The binder covers a patch of an HD domain-containing protein from Bacillota where several helices meet neighbouring loops. Aromatic and aliphatic side chains share this surface with many acidic ones.

Target sequence: MFLANVLNEPDCQPIKKSYEQWFTFMEENVEFWLPDSEWHTKTHCARVLLLVLLIGNQKGLSDDEMAALAMTAVFHDSRRLDDGIDKGHGSRAAEYYKNYCHEHDLPYDEQTYYITYYHDQDDSLGLSEIKKSPNLNERAILLYQVFKDADALDRFRLGPDGLDVRFLRTEEARQLVDFAKDLLCKSSETNA

Starting minibinder, 63 residues: MTEAERDAAARAISRPLIERLAQLALARAQAEVASGRGTEATRRQIRKIRRLLRTGDFRPLRR

Computed backbone of the complex, before any changes:
């Protein structure tokens, strides 16, 4: 299992089973348009999954909130066409998630849809759209910030200057900067 | 291990997750009804989720 060596670390123990279930769900059920990308593959989404679970656990998020973040992680880049900016990949991934739920009788969660949809947009736009929605509340704002921080933490895969840490939104994410860098080194090692 | 055996083992890992998601969605929909925010669509969703949990007949696991 990808990242198995990292999951045995003490800090990962509380979320180990959740990561294993969500990673297996992604491997079995989520199709990626760009499956062999070096930067936007299932390996990127798996690191983001681990990071949302760590941040969410440290913040004491509910099971429902943790599920929304994990679902966003496994779908968020599944509809990329290339490794560039690829305008609209967030909206395509959100529509894929929505259609997937309807086709497979999975419960649709509007928080998951919304965070996925706007994950590739400026914060001001995403926060504005959350505030306009009658079905979302302040918890969706928090989840949006947590997800964007987890996604941002994996930007070190682009190089040492891939992330300007001043743009991190949560204290828990700021405490995970060194972990996120080490995660990239550890994720390149064999797990056999 | 055959491909079929590998697929079955993976489904055994992911099935409890799918059931847990259904339980969370049910609790959320029931809370909406209890708070007076429930619609007829909310009540239909509750009935559908209860049937799925009772039967275990989730389409994502049939393909």
């Amino acid at each position: 299992m990808f990242l198995a060596n990292v999951l045995n670390e003490p800090d990962c123990q509380p979320i180990k089973k959740s990561y294993e279930q969500w990673f297996t769900f992604m491997e079995e059920n989520v199709e990626f348009w760009l499956p062999d990308s070096e930067w936007h593959t299932k390996t990127h989404c798996a690191r983001v999954l681990l990071l949302v679970l760590l941040i969410g656990n440290q913040k004491g998020l509910s099971d429902d909130e943790m599920a929304a973040l994990a679902m966003t992680a496994v779908f968020h880049d599944s509809r990329r066409l290339d490794d560039g900016i690829d305008k609209g990949h967030g909206s395509r991934a959100a529509e894929y998630y929505k259609n997937y739920c309807h086709e497979h009788d999975l419960p649709y969660d509007e928080q998951t849809y919304y965070i996925t949809y706007y994950h590739d947009q400026d914060d001001s736009l995403g926060l504005s759209e959350i505030k306009k929605s009658p079905n979302l509340n302040e918890r969706a704002i928090l989840l949006y910030q947590v997800f964007k921080d987890a996604d941002a933490l994996d930007r070190f895969r682009l190089g040492p200057d891939g992330l300007d840490v001043r743009f991190l939104r949560t204290e828990e994410a700021r405490q995970l900067v060194d972990f996120a860098k080490d995660l990239l080194c550890k994720s390149s090692e064999t797990n056999a | 291990m055959t491909e079929a055996e590998r697929d079955a083992a993976a489904r055994a890992i992911s099935r409890p997750l799918i059931e847990r998601l259904a339980q969370l969605a049910l609790a959320r929909a029931q809370a909406e009804v209890a708070s007076g925010r429930g619609t007829e669509a909310t009540r239909r969703q509750i009935r559908k989720i209860r049937r799925l949990l009772r039967t275990g007949d989730f389409r994502p696991l049939r393909r």

The binder's first helix runs across target residues E28, F25 and W22 toward D63 and D64, while its second helix and tail reach the target loop around D105. Every structure and outcome here is a model's prediction, and none has been measured. Each mutant makes one edit to the baseline, the best design so far.

## Mutant 1: L17G

L17G scores below the starting design, which remains the baseline. The leucine, midway along the first helix, rests against target Q21, W22 and F25. With glycine, the model cannot place the binder confidently. Losing that nonpolar contact is a likely cause, and glycine may also loosen the helix.

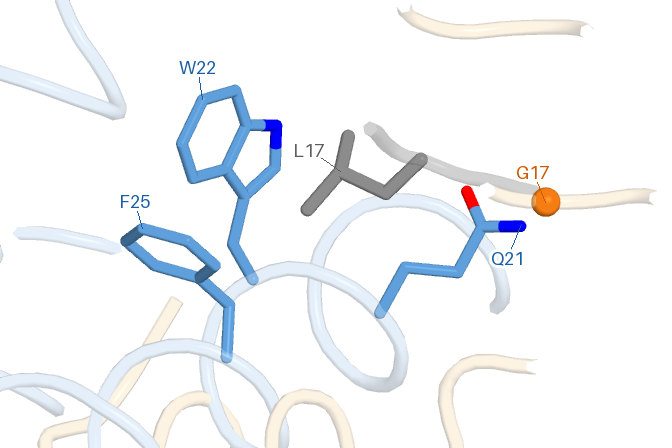
L17G laid onto the earlier pose, with the old side chain gray, the new residue orange, and target Q21, W22 and F25 blue. These views use one predicted model apiece and draw its polar contacts as dashes; the text goes by what most predictions agree on, which may be fewer bonds.

## Mutant 2: A22H

A22H scores far above the baseline and replaces it. On the first helix, alanine only grazes target P107. Histidine lies against target L106 and P107 and hydrogen-bonds to the backbone of D105, while binder L61 gains contact with target F25. The larger side chain probably fills space beside the target loop.

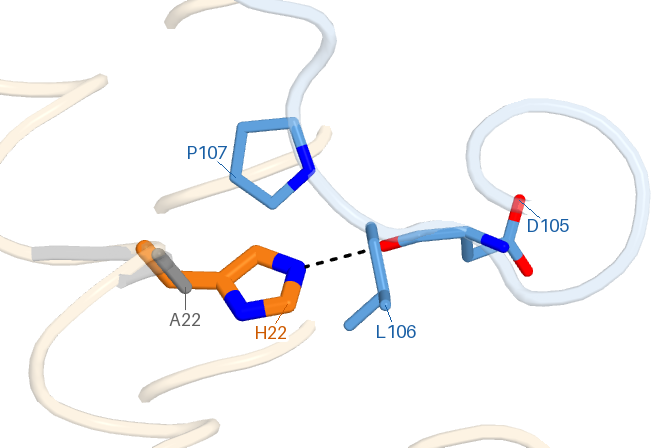
A22H beside target D105, L106 and P107.

## Mutant 3: R63A

R63A scores about level with the baseline and is not kept. The binder's last residue goes from brushing target E31 to brushing target N29. Neither side chain engages much, which may explain why the swap matters so little.

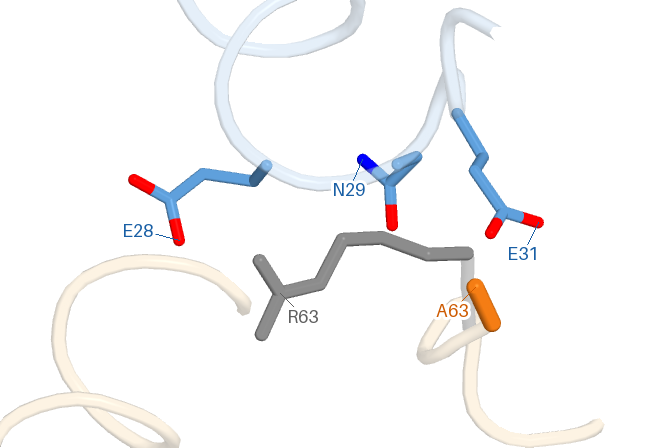
R63A with target E28, N29 and E31.

## Mutant 4: H22F

By the model, H22F is about as likely to bind as the baseline, so histidine stays. Phenylalanine still covers target L106 and P107 but cannot hydrogen-bond to the D105 backbone, and binder R59 loses its salt bridge to target D105. This suggests that a ring against the loop matters more than the hydrogen bond.

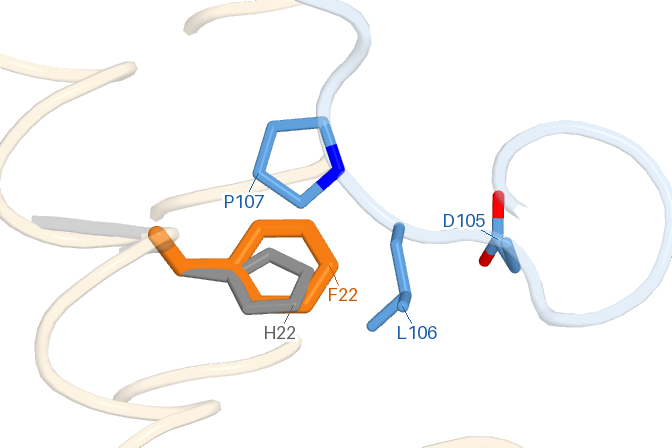
H22F alongside target D105, L106 and P107.

## Mutant 5: R20D

R20D makes little difference to the score and is set aside. The first-helix arginine forms a salt bridge with target D63, whereas aspartate only skims target Q21. Since even reversing the charge is tolerated, this bridge appears dispensable.

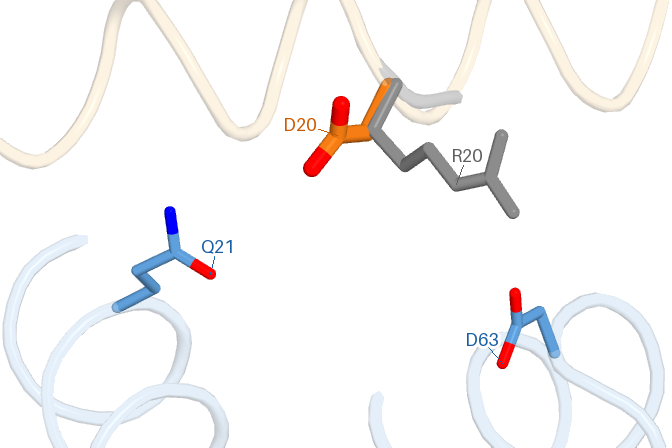
R20D with target Q21 and D63.

## Mutant 6: L24Q

L24Q scores much like the baseline, which keeps its leucine. Both side chains reach from the first helix to lie against target D63 and D64. Those partners are polar, so a hydrophobic side chain may offer no particular advantage.

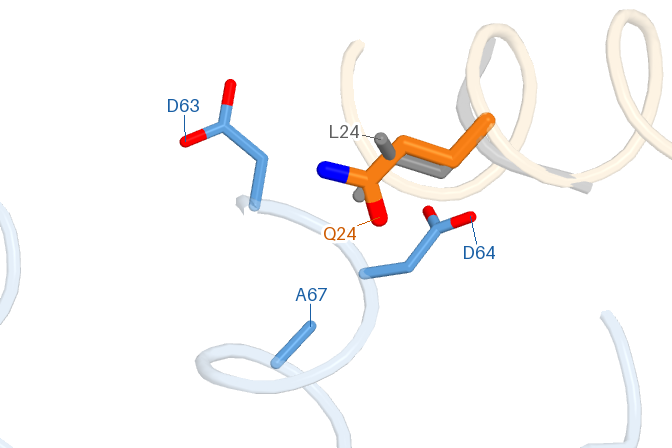
L24Q with target D63, D64 and A67.

## Mutant 7: K48E

K48E is far less likely to bind than the baseline, by the model, and is dropped. The lysine extends from the second helix to rest against target D105 in a salt bridge. Glutamate leaves no reliable placement for the binder, plausibly because an attraction has become a repulsion between acids.

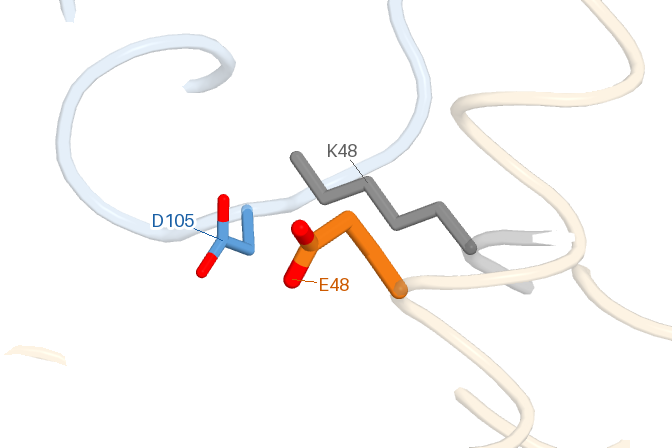
K48E laid onto the earlier pose, with target D105.

## Mutant 8: R20H

R20H leaves the score essentially unchanged, and arginine remains. Histidine trades the salt bridge to target D63 for a glancing contact, and binder L61 comes away from target F25. As with aspartate, the design seems to manage without the bridge.

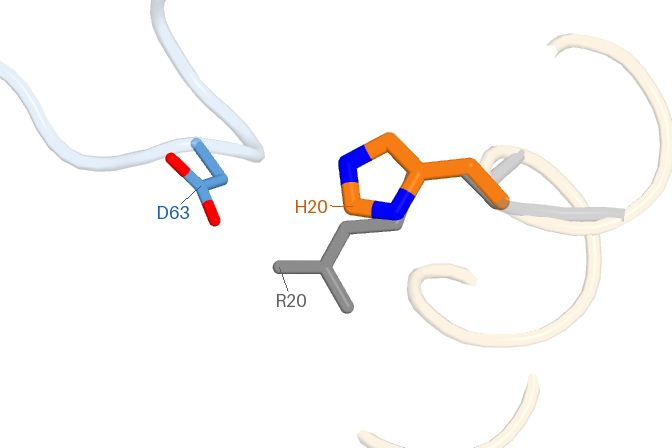
R20H near target D63.

## Mutant 9: D7R

D7R scores above the baseline and is carried forward with A22H. The aspartate, early in the first helix, holds a negative charge close to target E28. Arginine hardly contacts that glutamate, so relief of repulsion is a likelier explanation than a new bond. Meanwhile, target F25 gains contact with binder S14 and loses it with binder L61.

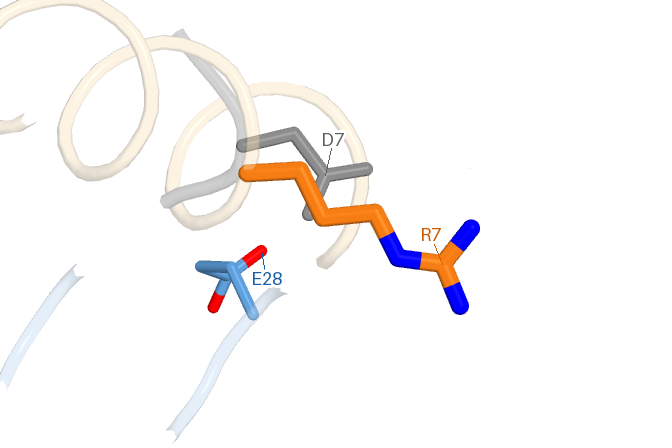
D7R near target E28.

## Mutant 10: A10H

A10H scores below the baseline and is discarded. The first-helix alanine sits against target E28, and histidine keeps that contact while adding a hydrogen bond. Binder I18 gains contact with target L106, but binder S14 leaves target F25. The extra bulk may disturb how the helix sits, though the contacts give no clear answer.

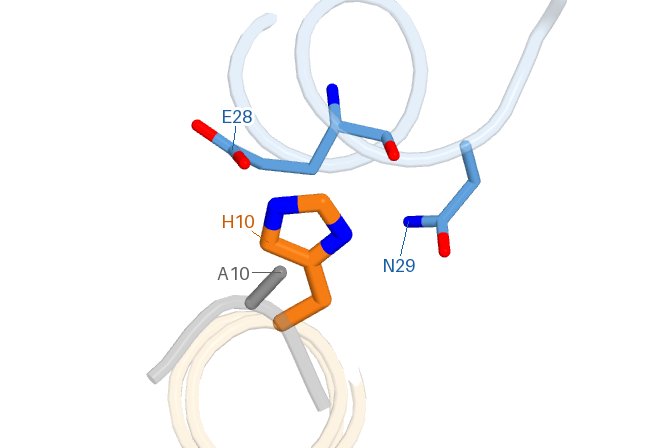
A10H with target E28 and N29, the old binder laid onto the new pose.

## Mutant 11: L17S

The model rates L17S far less likely to bind than the baseline, so leucine stays. Serine hydrogen-bonds to target Q21 and still meets W22, but it no longer reaches F25. Binder R28 also loses its packing against target D64. Together with glycine, this points to a need for nonpolar bulk against the target's aromatic pair.

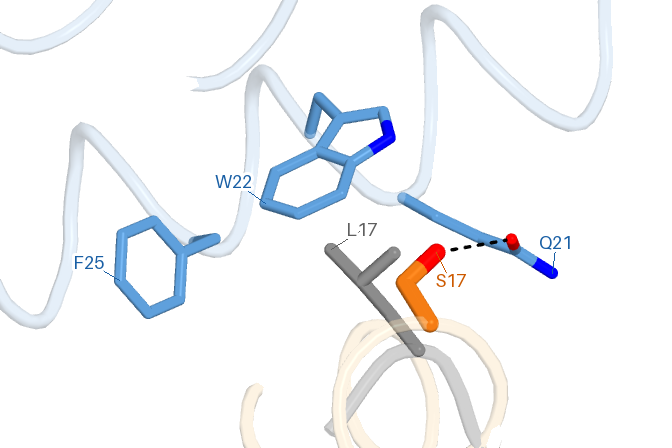
L17S with target Q21, W22 and F25.

## Mutant 12: S14T

S14T scores above the baseline and joins the retained edits. On the first helix, serine touches target F25, while threonine, with its extra methyl group, also reaches T24. Binder I18 now meets target F25 and L106, and binder R20 settles against target D63, although the backbone of binder P60 loses a hydrogen bond to target H104. Closer packing around target F25 plausibly explains the gain.

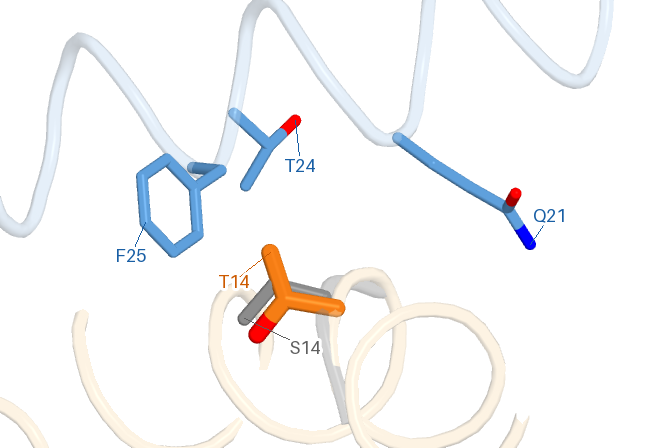
S14T beside target Q21, T24 and F25.

## Mutant 13: R28P

With R28P the score falls below the baseline, and the edit is rejected. Arginine lies against target D64 and forms a salt bridge with it. Proline makes no consistent target contact, and binder R20 loses its packing against target D63. Both the missing bridge and proline's tendency to disrupt a helix could contribute.

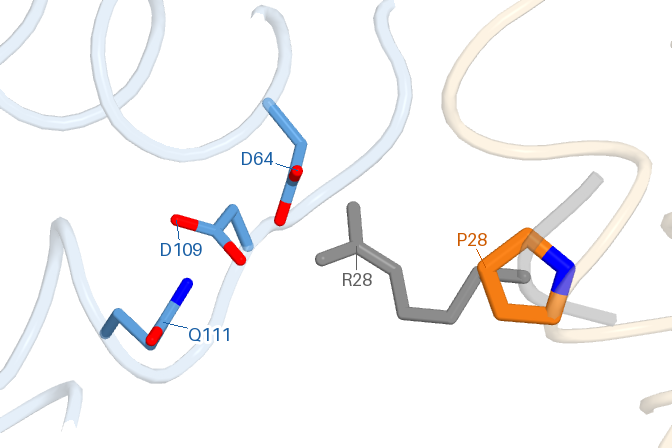
R28P with target D64, D109 and Q111.

## Mutant 14: R20K

R20K scores on a par with the baseline and is not adopted. Lysine preserves the positive charge, the close contact and the salt bridge with target D63, a conservative swap at an already tolerant position.

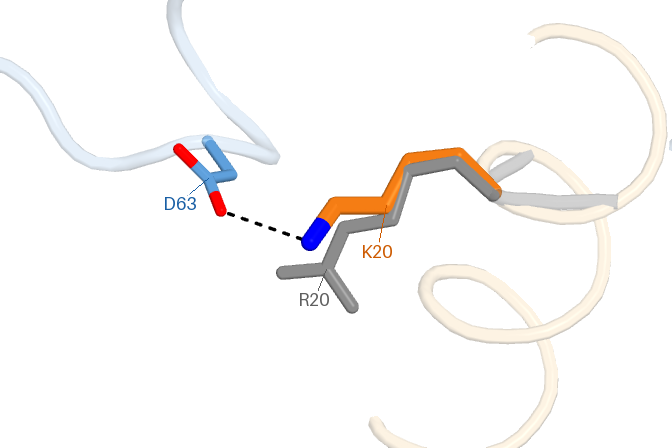
R20K beside target D63.

## Mutant 15: T14F

T14F is predicted to be about as likely to bind as the baseline, so threonine stays. Phenylalanine keeps contact with target T24 and F25 and extends to E28. However, binder I13, R20 and L61 lose their packing against target Q21, D63 and F25, respectively. Binder H22 gains contact with target L106, as does binder P60 with target H104, and these changes may roughly cancel.

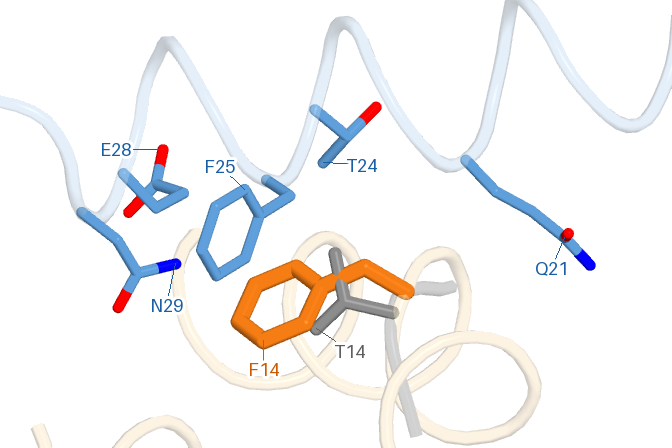
T14F with target Q21, T24, F25, E28 and N29.

## Mutant 16: I18V

I18V scores about the same as the baseline and is left out. The first-helix isoleucine spans target F25 and L106, while the shorter valine reaches only L106. The binder's tail also rearranges its hydrogen bonds around target Y100 and H104. A slightly smaller nonpolar side chain seems sufficient here.

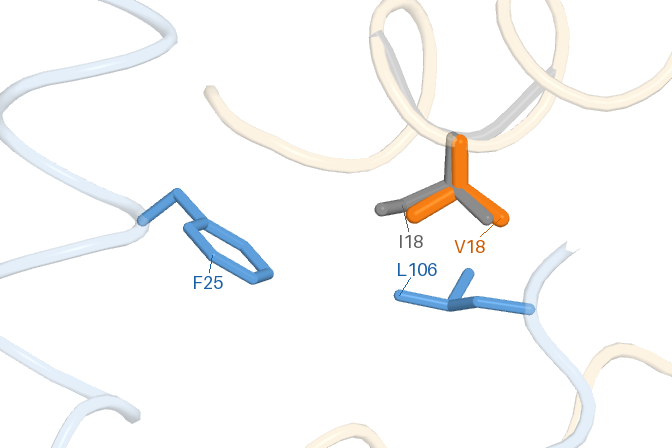
I18V with target F25 and L106.

## Mutant 17: A25L

A25L scores below the baseline, so alanine is retained. Both first-helix side chains touch target P107, but with leucine the binder shifts. Binder L21 and Q45 gain contact with that proline, while binder I18 leaves target F25 and L106. The larger side chain probably pushes the helix out of its earlier fit.

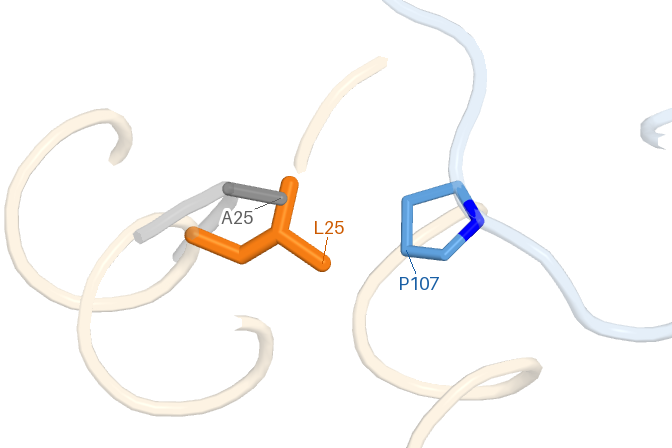
A25L beside target P107.

## What this target wants

The best design is mutant 12, which combines D7R, S14T and A22H and scores far above the start.

Its sequence: MTEAERRAAARAITRPLIERLHQLALARAQAEVASGRGTEATRRQIRKIRRLLRTGDFRPLRR

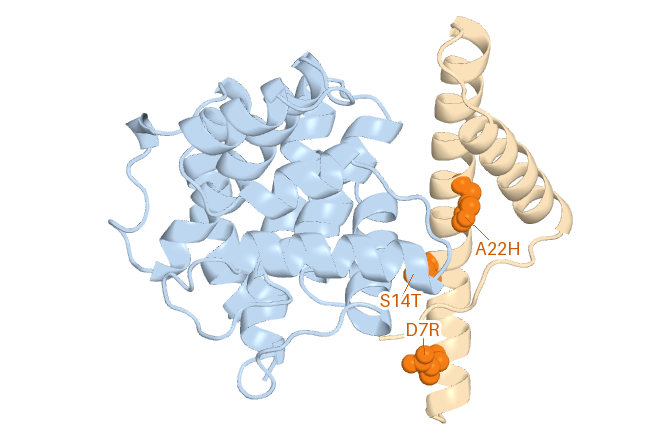
The final complex, with the target pale blue, the binder pale orange and the side chains that differ from the start as orange spheres.

The predictions favor a helix that fits closely over target W22, F25, L106 and P107. On the binder, that means leucine at 17 against the aromatic pair, threonine or phenylalanine at 14, isoleucine or valine at 18, and a ring such as histidine or phenylalanine at 22. Alanine is preferred at binder positions 10 and 25, where the larger replacements tried score lower.

Around this core, the predictions favor charges suited to an acidic surface: binder K48 paired with target D105, binder R28 with target D64, and arginine over aspartate at binder position 7, near target E28. Binder positions 20, 24 and 63 tolerate the substitutions tried, so a salt bridge or close contact alone does not establish that a residue matters. The changes to avoid in the binder are shrinking residue 17, crowding 10 or 25, placing an acid at 7 or 48, and putting proline at 28.